The target is an FeS cluster biogenesis domain-containing protein.

Target sequence: MIADNIIIMMCITDEATGIIQEMQKEMTPDLYLTLFSGGVGCGAPVIKLEMKPALEDDIIENISGFEIRIRPAIMKFLPDAEILVEDTFWGKKLKVKTVYGCR

Starting minibinder: SSSKDELAKKAKEIVKKFNKMSASTKQKFINTLDPFEDEFEKAVGTGSSNKHIAFLIWLAEKYPDVFKEVQAIAAAAA

A model of the two together, with the target as the first chain:
């Protein structure tokens, strides 16, 4: 198995699906659903999902029916990850929970 | 006190813009501020008074570069 054949086994909760669908309806030009590192916590990247400009080396995957761009550096942290909703001080936030970090 | 009054005005405007933000802009806004919420709660407590405005004033004083970033996110949403 080569790196391009890594199977991304991620779950997206129904509540998270709703927020992601709202983000996609906005159809912002040149911005795409993107999984990326928003920092480092507990020795692993803190992975986030936002609408971001495309990078040339992005990996494009279909996850639960969404076309999602993935920064290559975080690919290895995505198996068995979950995209869910967390209530925060400012409201509902998409959280990417991985098996490797504490956030 | 005049500088605090000016920060309060800016914070109120940011809260007004937040209420109008799109889903994608809200996520960016929340993700920018989420790392500072625990520190704010420790410093100010978990009181129920207008916490969003208080948070933004505190942020502007303690982390002015982050506050400028948040202002930019809110301005782009308008």
């Amino acid at each position: 198995m080569i790196a391009d054949n890594i199977i991304i086994m991620m779950c997206i909760t129904d509540e998270a699906t709703g927020i992601i669908q709202e983000m996609q309806k906005e159809m912002t030009p040149d911005l795409y659903l993107t999984l990326f590192s928003g920092g480092v916590g507990c020795g692993a990247p803190v992975i986030k999902l936002e609408m971001k400009p495309a990078l040339e080396d992005d990996i494009i995957e279909n996850i639960s029916g969404f076309e999602i761009r993935i920064r290559p550096a975080i690919m290895k942290f995505l198996p068995d990850a979950e995209i869910l909703v967390e209530d925060t001080f400012w409201g509902k936030k998409l959280k990417v929970k991985t098996v490797y970090g504490c956030r | 006190s005049s500088s605090k009054d000016e920060l309060a005005k800016k914070a109120k405007e940011i809260v007004k813009k937040f209420n109008k933000m799109s889903a994608s802009t809200k996520q960016k806004f929340i993700n920018t501020l989420d790392p500072f919420e625990d520190e704010f709660e420790k410093a100010v407590g978990t009181g129920s008074s207008n916490k969003h405005i208080a948070f933004l004033i505190w942020l502007a004083e303690k982390y002015p570069d982050v506050f400028k970033e948040v202002q930019a996110i809110a301005a782009a949403a308008a």

All structures and binding effects described here are computed, and none has been measured.

## Step 1: D34→S/H52→Q

D34→S/H52→Q is worth a look, because it improves predicted binding over the starting design. In the binder's helix 2, D34 forms a salt bridge with target K93 but also lies near target E86, a like charge. Serine hydrogen-bonds to K93 instead, presumably escaping that repulsion.

In helix 3, Q52 keeps the histidine's hydrogen bond to the backbone of target F89 and its packing on target W90, but stops packing on F89. Binder E41 now reaches F89, and binder I30 and E37 reach target T88. We can't divide the credit between the changes; both go forward in the new incumbent.

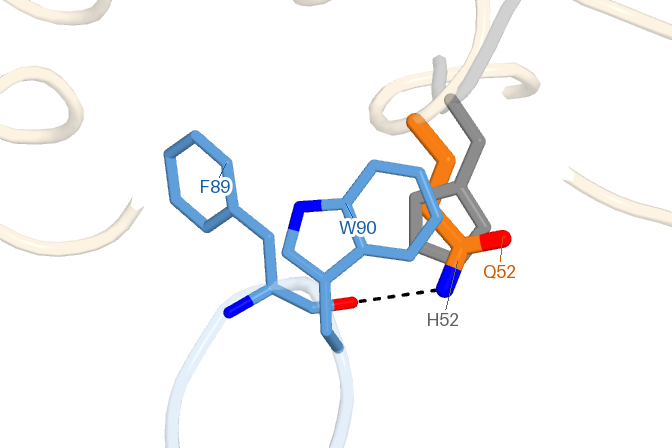
H52→Q beside target F89 and W90, with the old side chain gray, the new one orange and target residues blue. Only one of the repeated predictions is pictured each time, with dashes for its possible hydrogen bonds; some don't hold up in repeat predictions, and the text doesn't count them.

## Step 2: S24→I/L33→P/E37→R

Should the binder carry S24→I/L33→P/E37→R, its predicted affinity falls far below the incumbent's. The complex has no reliable placement, so we must reason from the old contacts, all made from helix 2. Binder S24 hydrogen-bonds to target E26, and isoleucine has no hydroxyl to offer. Binder L33 packs on target W90, and proline there could distort the helix. Binder E37 hydrogen-bonds to the backbone of target F89, which the longer, oppositely charged arginine may not manage. Any of these could be responsible.

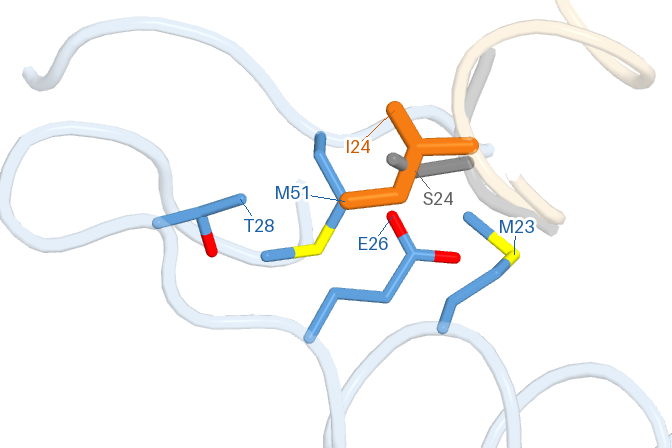
S24→I with target M23, E26 and M51.

## Step 3: A23→K/S24→D/K51→M

Set against the incumbent, A23→K/S24→D/K51→M is predicted to be far worse, and its position on the target is uncertain. Binder A23 rests against target E22 and M23, where lysine may be too long despite the favorable charge. Aspartate at binder position 24 would put an acid beside target E26, the serine's hydrogen-bond partner. That is my main suspect, though it isn't tested alone. K51→M, in helix 3, replaces a residue that packs on target F89 with one that plausibly could too.

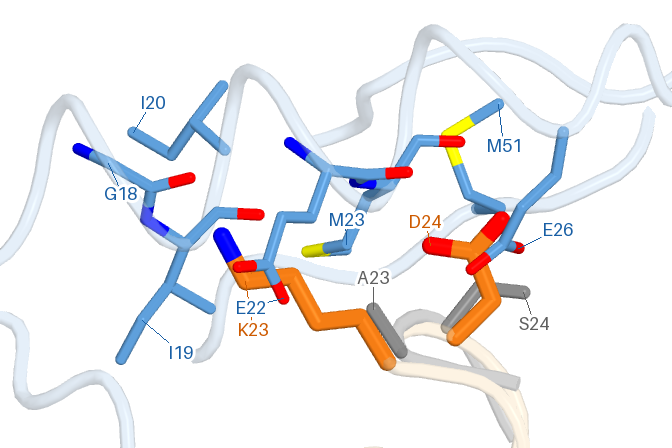
S24→D and A23→K, laid onto the earlier design's pose, near target E22, M23, E26 and M51.

## Step 4: I30→P/K51→F

If we introduce I30→P/K51→F, the prediction is much looser binding, with no trustworthy model of the complex. Binder I30 sits midway along helix 2 and packs on target T88, W90 and K93. Proline lacks the amide hydrogen a helix needs, so it probably disturbs the middle of the binding surface. Phenylalanine at binder position 51 might also crowd target F89.

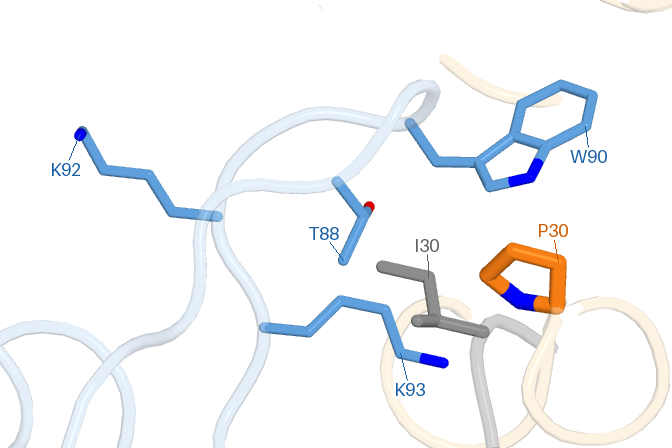
I30→P among target T88, W90, K92 and K93.

## Step 5: F18→L/I30→T

The F18→L/I30→T variant may well bind less tightly than the incumbent, by the computation. Binder F18, in helix 1, packs on target W90, which leucine only grazes. T30 still touches target W90 and K93 but loses T88.

Binder V15 also comes off W90, Q27 leaves target I19, and the hydrogen bond to target K93 passes from binder S34 to N31. Both new side chains are smaller, so the likely cost is thinner hydrophobic cover around the tryptophan.

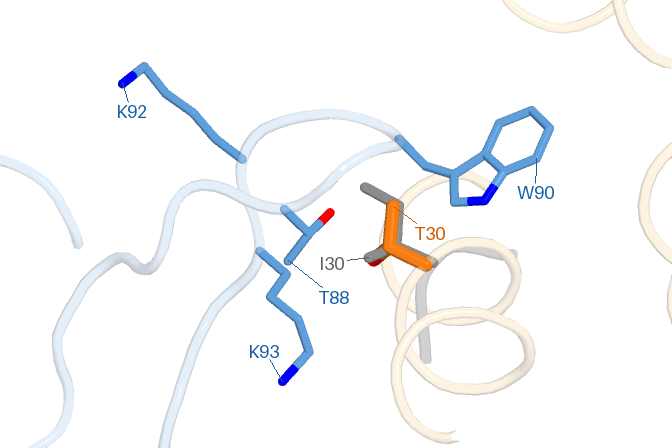
I30→T with target T88, W90, K92 and K93.

## Step 6: F18→W/S34→L/L56→A

F18→W/S34→L/L56→A deserves a look, as it sharply impairs predicted binding. Binder W18 still packs on target W90, but shortening L56 to alanine removes a helix 3 contact with that ring. Binder L34 trades the serine's hydrogen bond to target K93 for packing on K93 and T88, while binder E37 loses T88. A gap beside W90 is a plausible cause, though the lost hydrogen bond or the bulk of W18 could also matter.

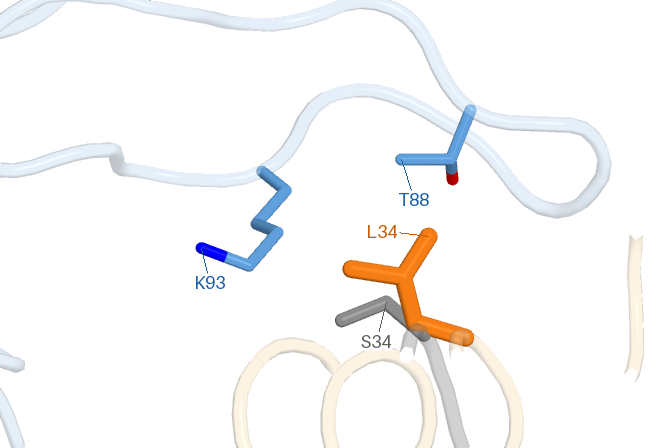
S34→L next to target T88 and K93.

## Step 7: D5→K/K51→V

Should the binder carry D5→K/K51→V, its affinity is expected to hold about steady. Binder position 5, in helix 1, makes no lasting target contact with either charge. V51 packs on target F89 as the lysine does, suggesting that this contact needs only some aliphatic surface. Neither change is kept here.

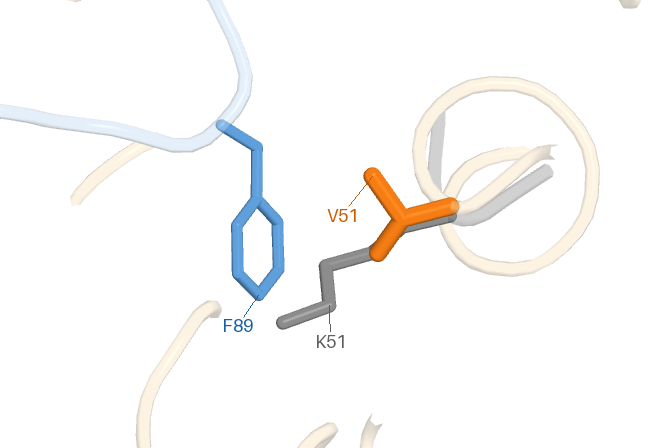
K51→V against target F89.

## Step 8: A43→D/I57→V

Compared with the incumbent, A43→D/I57→V is computed to be roughly equivalent. Neither binder position, 43 in helix 2 or 57 in helix 3, engages the target steadily before or after. The binder appears to tolerate both changes, and the incumbent stays.

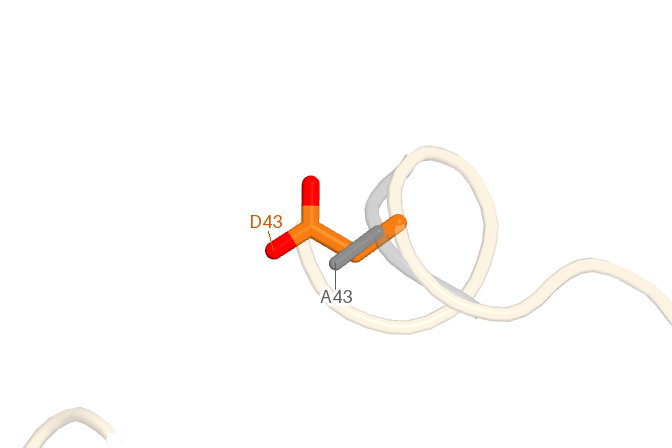
A43→D, with no target residue close enough to draw.

## Step 9: K12→R/A23→V/K51→V

If we introduce K12→R/A23→V/K51→V, we see tighter predicted binding. Binder position 12, in helix 1, stays off the target, and V51 again packs on target F89. Binder V23 keeps the alanine's packing on target E22 and M23 and its backbone hydrogen bond to E26.

Since K51→V is part of a neutral pair in step 7, I suspect the extra nonpolar surface of V23 against the target helix. The contacts don't establish this: there are no new partners, and binder S22 and S24 stop packing on target E26 and M23, respectively. All three changes join the incumbent.

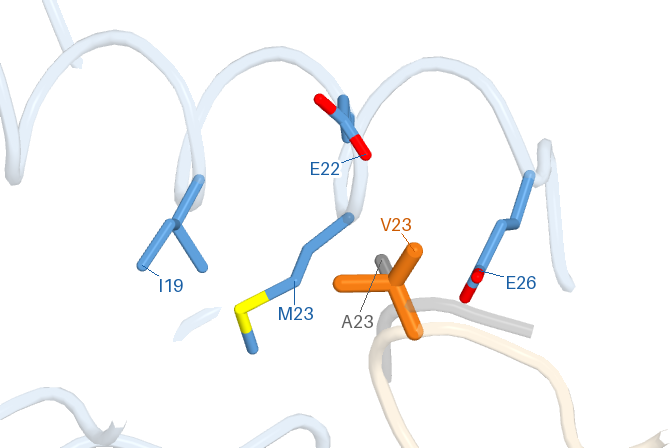
A23→V facing target I19, E22, M23 and E26.

## Step 10: V23→D/E41→Q

On its own, the V23→D/E41→Q variant is predicted to bind far less tightly than the incumbent, and it can't be placed with confidence. Aspartate at binder position 23 would bring a negative charge between target E22 and E26 and take nonpolar surface away from M23. With lysine also figuring in a large drop at step 3, the site may prefer something small and uncharged. E41→Q, at a binder residue packing on target F89, looks milder but can't be cleared.

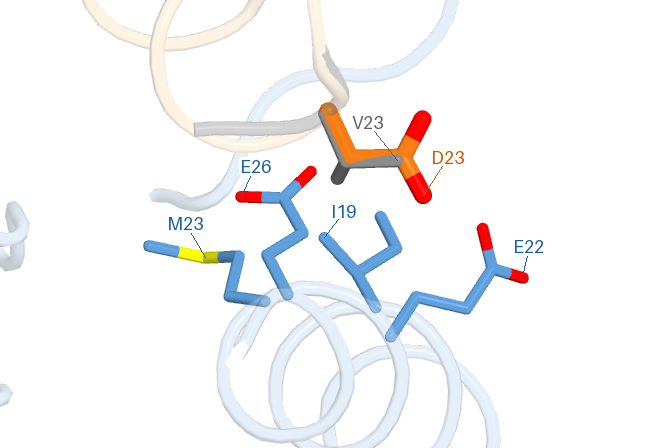
V23→D, laid onto the earlier design's pose, near target I19, E22, M23 and E26.

## Step 11: F40→T/F55→Y

F40→T/F55→Y merits a look, because it weakens modelled binding. Binder F40 packs on target F89 from helix 2, and threonine loses that contact. Y55, in helix 3, still packs on target F89 and W90, but nearby binder Q52 exchanges its hydrogen bond to the F89 backbone for packing. Binder I30 picks up target G91, which evidently doesn't compensate. Either the shorter side chain or the added hydroxyl could be unsettling the fit around F89.

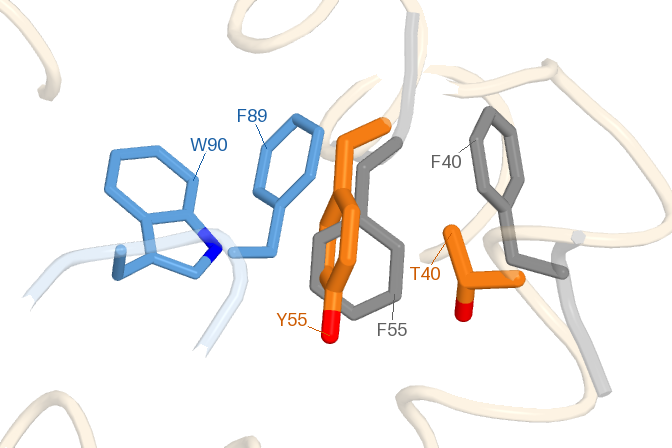
F55→Y and F40→T around target F89 and W90.

## Step 12: Q27→I/L33→Q

Should the binder carry Q27→I/L33→Q, its computed affinity falls steeply, and no dependable binding position emerges. Binder Q27 packs on target I19, K93 and L94 and hydrogen-bonds to the strand backbone at K92 and L94. An isoleucine side chain can't make those bonds. Meanwhile, L33→Q puts a polar amide where leucine covers target W90. Each change probably takes away chemistry its site needs.

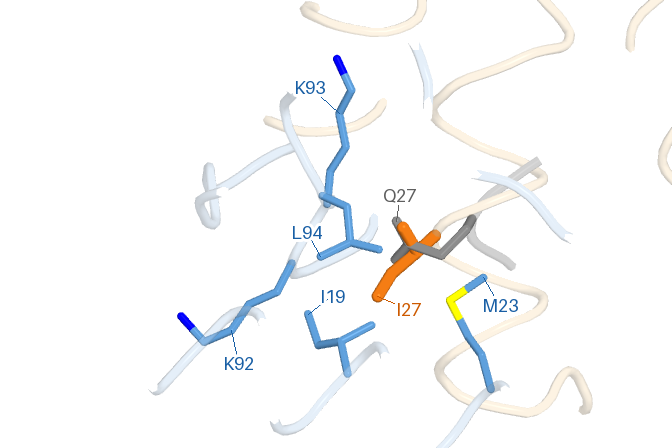
Q27→I, laid onto the earlier design's pose, with target I19, M23, K92, K93 and L94.

## Step 13: I30→M/V70→A

Relative to the incumbent, I30→M/V70→A comes out better in prediction. Binder M30 gives up target T88 but lies along W90, G91, K92 and K93, where the loop runs into a strand. Binder N31 adds packing on target E50 and a hydrogen bond to K93, while binder F55 loses W90.

Methionine is flexible and suits a helix, so it may follow this surface better than isoleucine, threonine or proline. Position 70, in helix 4, has no steady target contact, which makes M30 the likelier contributor, though that is unproven. Both changes are carried forward.

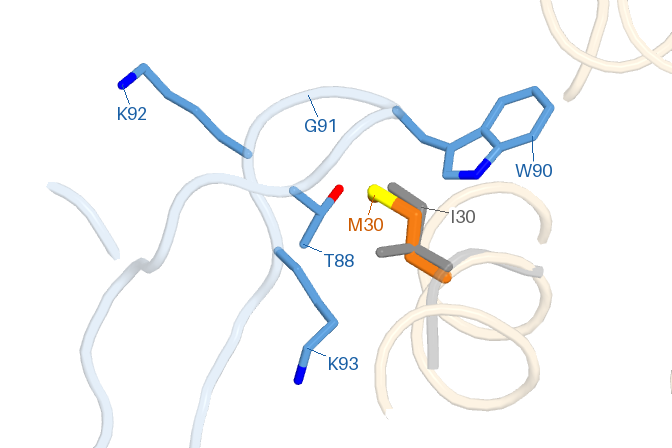
I30→M along target T88, W90, G91, K92 and K93.

## Step 14: K10→I/F40→M

If we introduce K10→I/F40→M, predicted binding stays about level, and the incumbent stands. Binder position 10, in helix 1, remains clear of the target. M40 packs on target F89 as phenylalanine does. Read with step 11, this suggests that position 40 needs hydrophobic reach more than an aromatic ring.

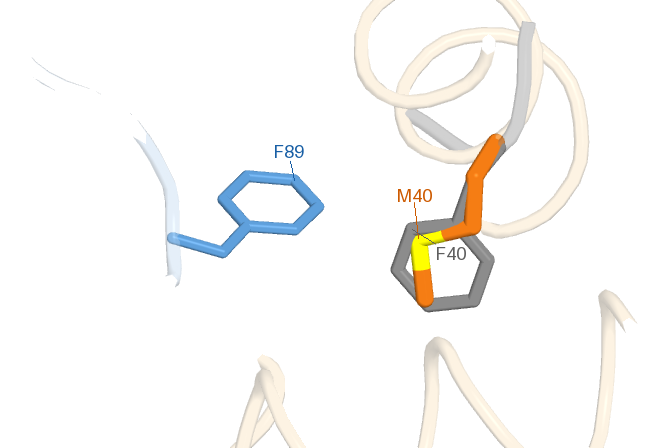
F40→M beside target F89.

## Step 15: F29→A/F40→V

The F29→A/F40→V variant may well hold the target less tightly than the incumbent, according to the prediction. Both changes shorten helix 2 side chains: A29 no longer reaches target W90, and V40 no longer reaches F89. Binder S34 also loses packing on target T88. Valine is hydrophobic yet loses the contact just as threonine does, which supports the case for length at position 40, though the loss of F29 may explain part or all of the drop.

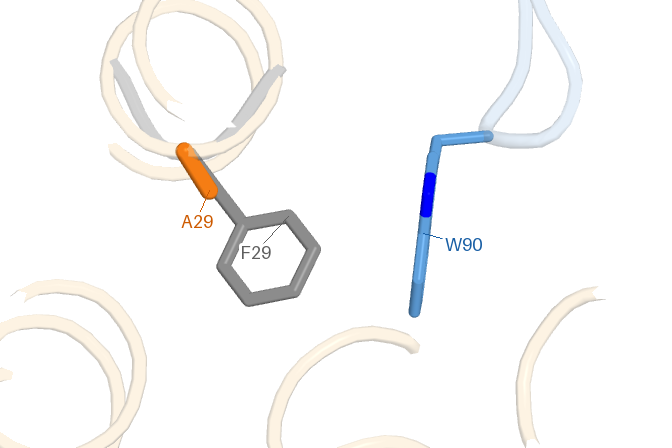
F29→A near target W90.

## Step 16: V15→I/K68→D

V15→I/K68→D is worth a look, because it scarcely moves predicted binding. In helix 1, binder I15 packs on target W90 as valine does, so the extra carbon seems to fit without adding much. The charge reversal at binder position 68, in helix 4, lies outside the interface. Neither is adopted.

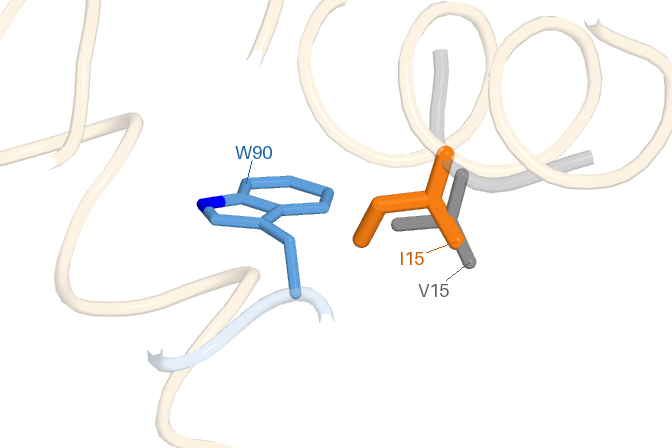
V15→I against target W90.

## Step 17: K28→R/Y63→R

Should the binder carry K28→R/Y63→R, its expected affinity is about unchanged. In helix 2, binder R28 packs on target E50 as lysine does, keeping a long, basic side chain beside an acid. Binder position 63, in a loop, has no persistent target contact either way. The incumbent remains.

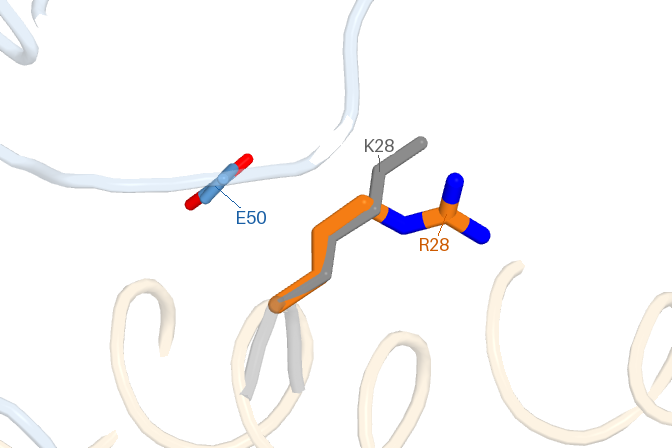
K28→R next to target E50.

## The resulting design

The best design comes from step 13 and carries K12→R/A23→V/I30→M/D34→S/K51→V/H52→Q/V70→A. It is predicted to bind far better than the start, with a confidently modelled interface.

Final sequence: SSSKDELAKKAREIVKKFNKMSVSTKQKFMNTLSPFEDEFEKAVGTGSSNVQIAFLIWLAEKYPDVFKEAQAIAAAAA

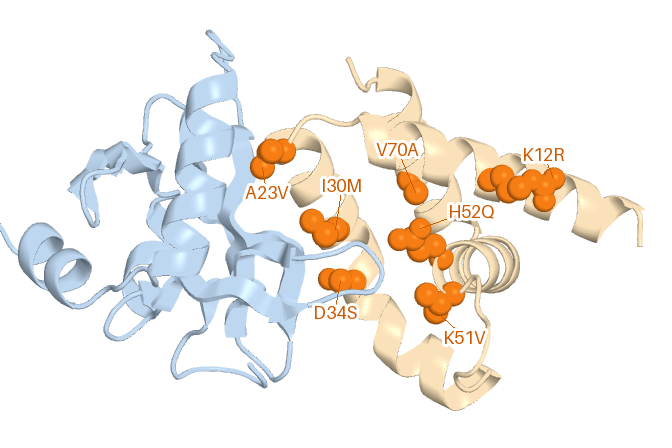
The whole final complex, with the target pale blue, the binder pale orange and side chains that differ from the start as orange spheres.

## What this target wants

The predictions favor a binder that wraps the target's F89 and W90 loop in hydrophobic side chains. Binder V15, F18, F29, M30, L33 and L56 surround W90, with isoleucine also tolerated at 15. Target F89 takes F55, phenylalanine or methionine at 40, and aliphatic surface at 51.

They also favor well-placed polar groups. Binder E37 and Q52 hydrogen-bond to the backbone of target F89, Q27 to that of K92 and L94, S24 to E26, and N31 to K48, E50 and K93. A small neutral residue seems to suit binder position 34, valine suits 23, and either lysine or arginine serves at 28.

The predictions argue against proline within helix 2, acids at binder positions 23 and 24, purely nonpolar replacements for S24 or Q27, and shorter side chains at 18, 29, 30, 40 and 56. Because the changes come in groups, these preferences are inferences from the pattern across steps.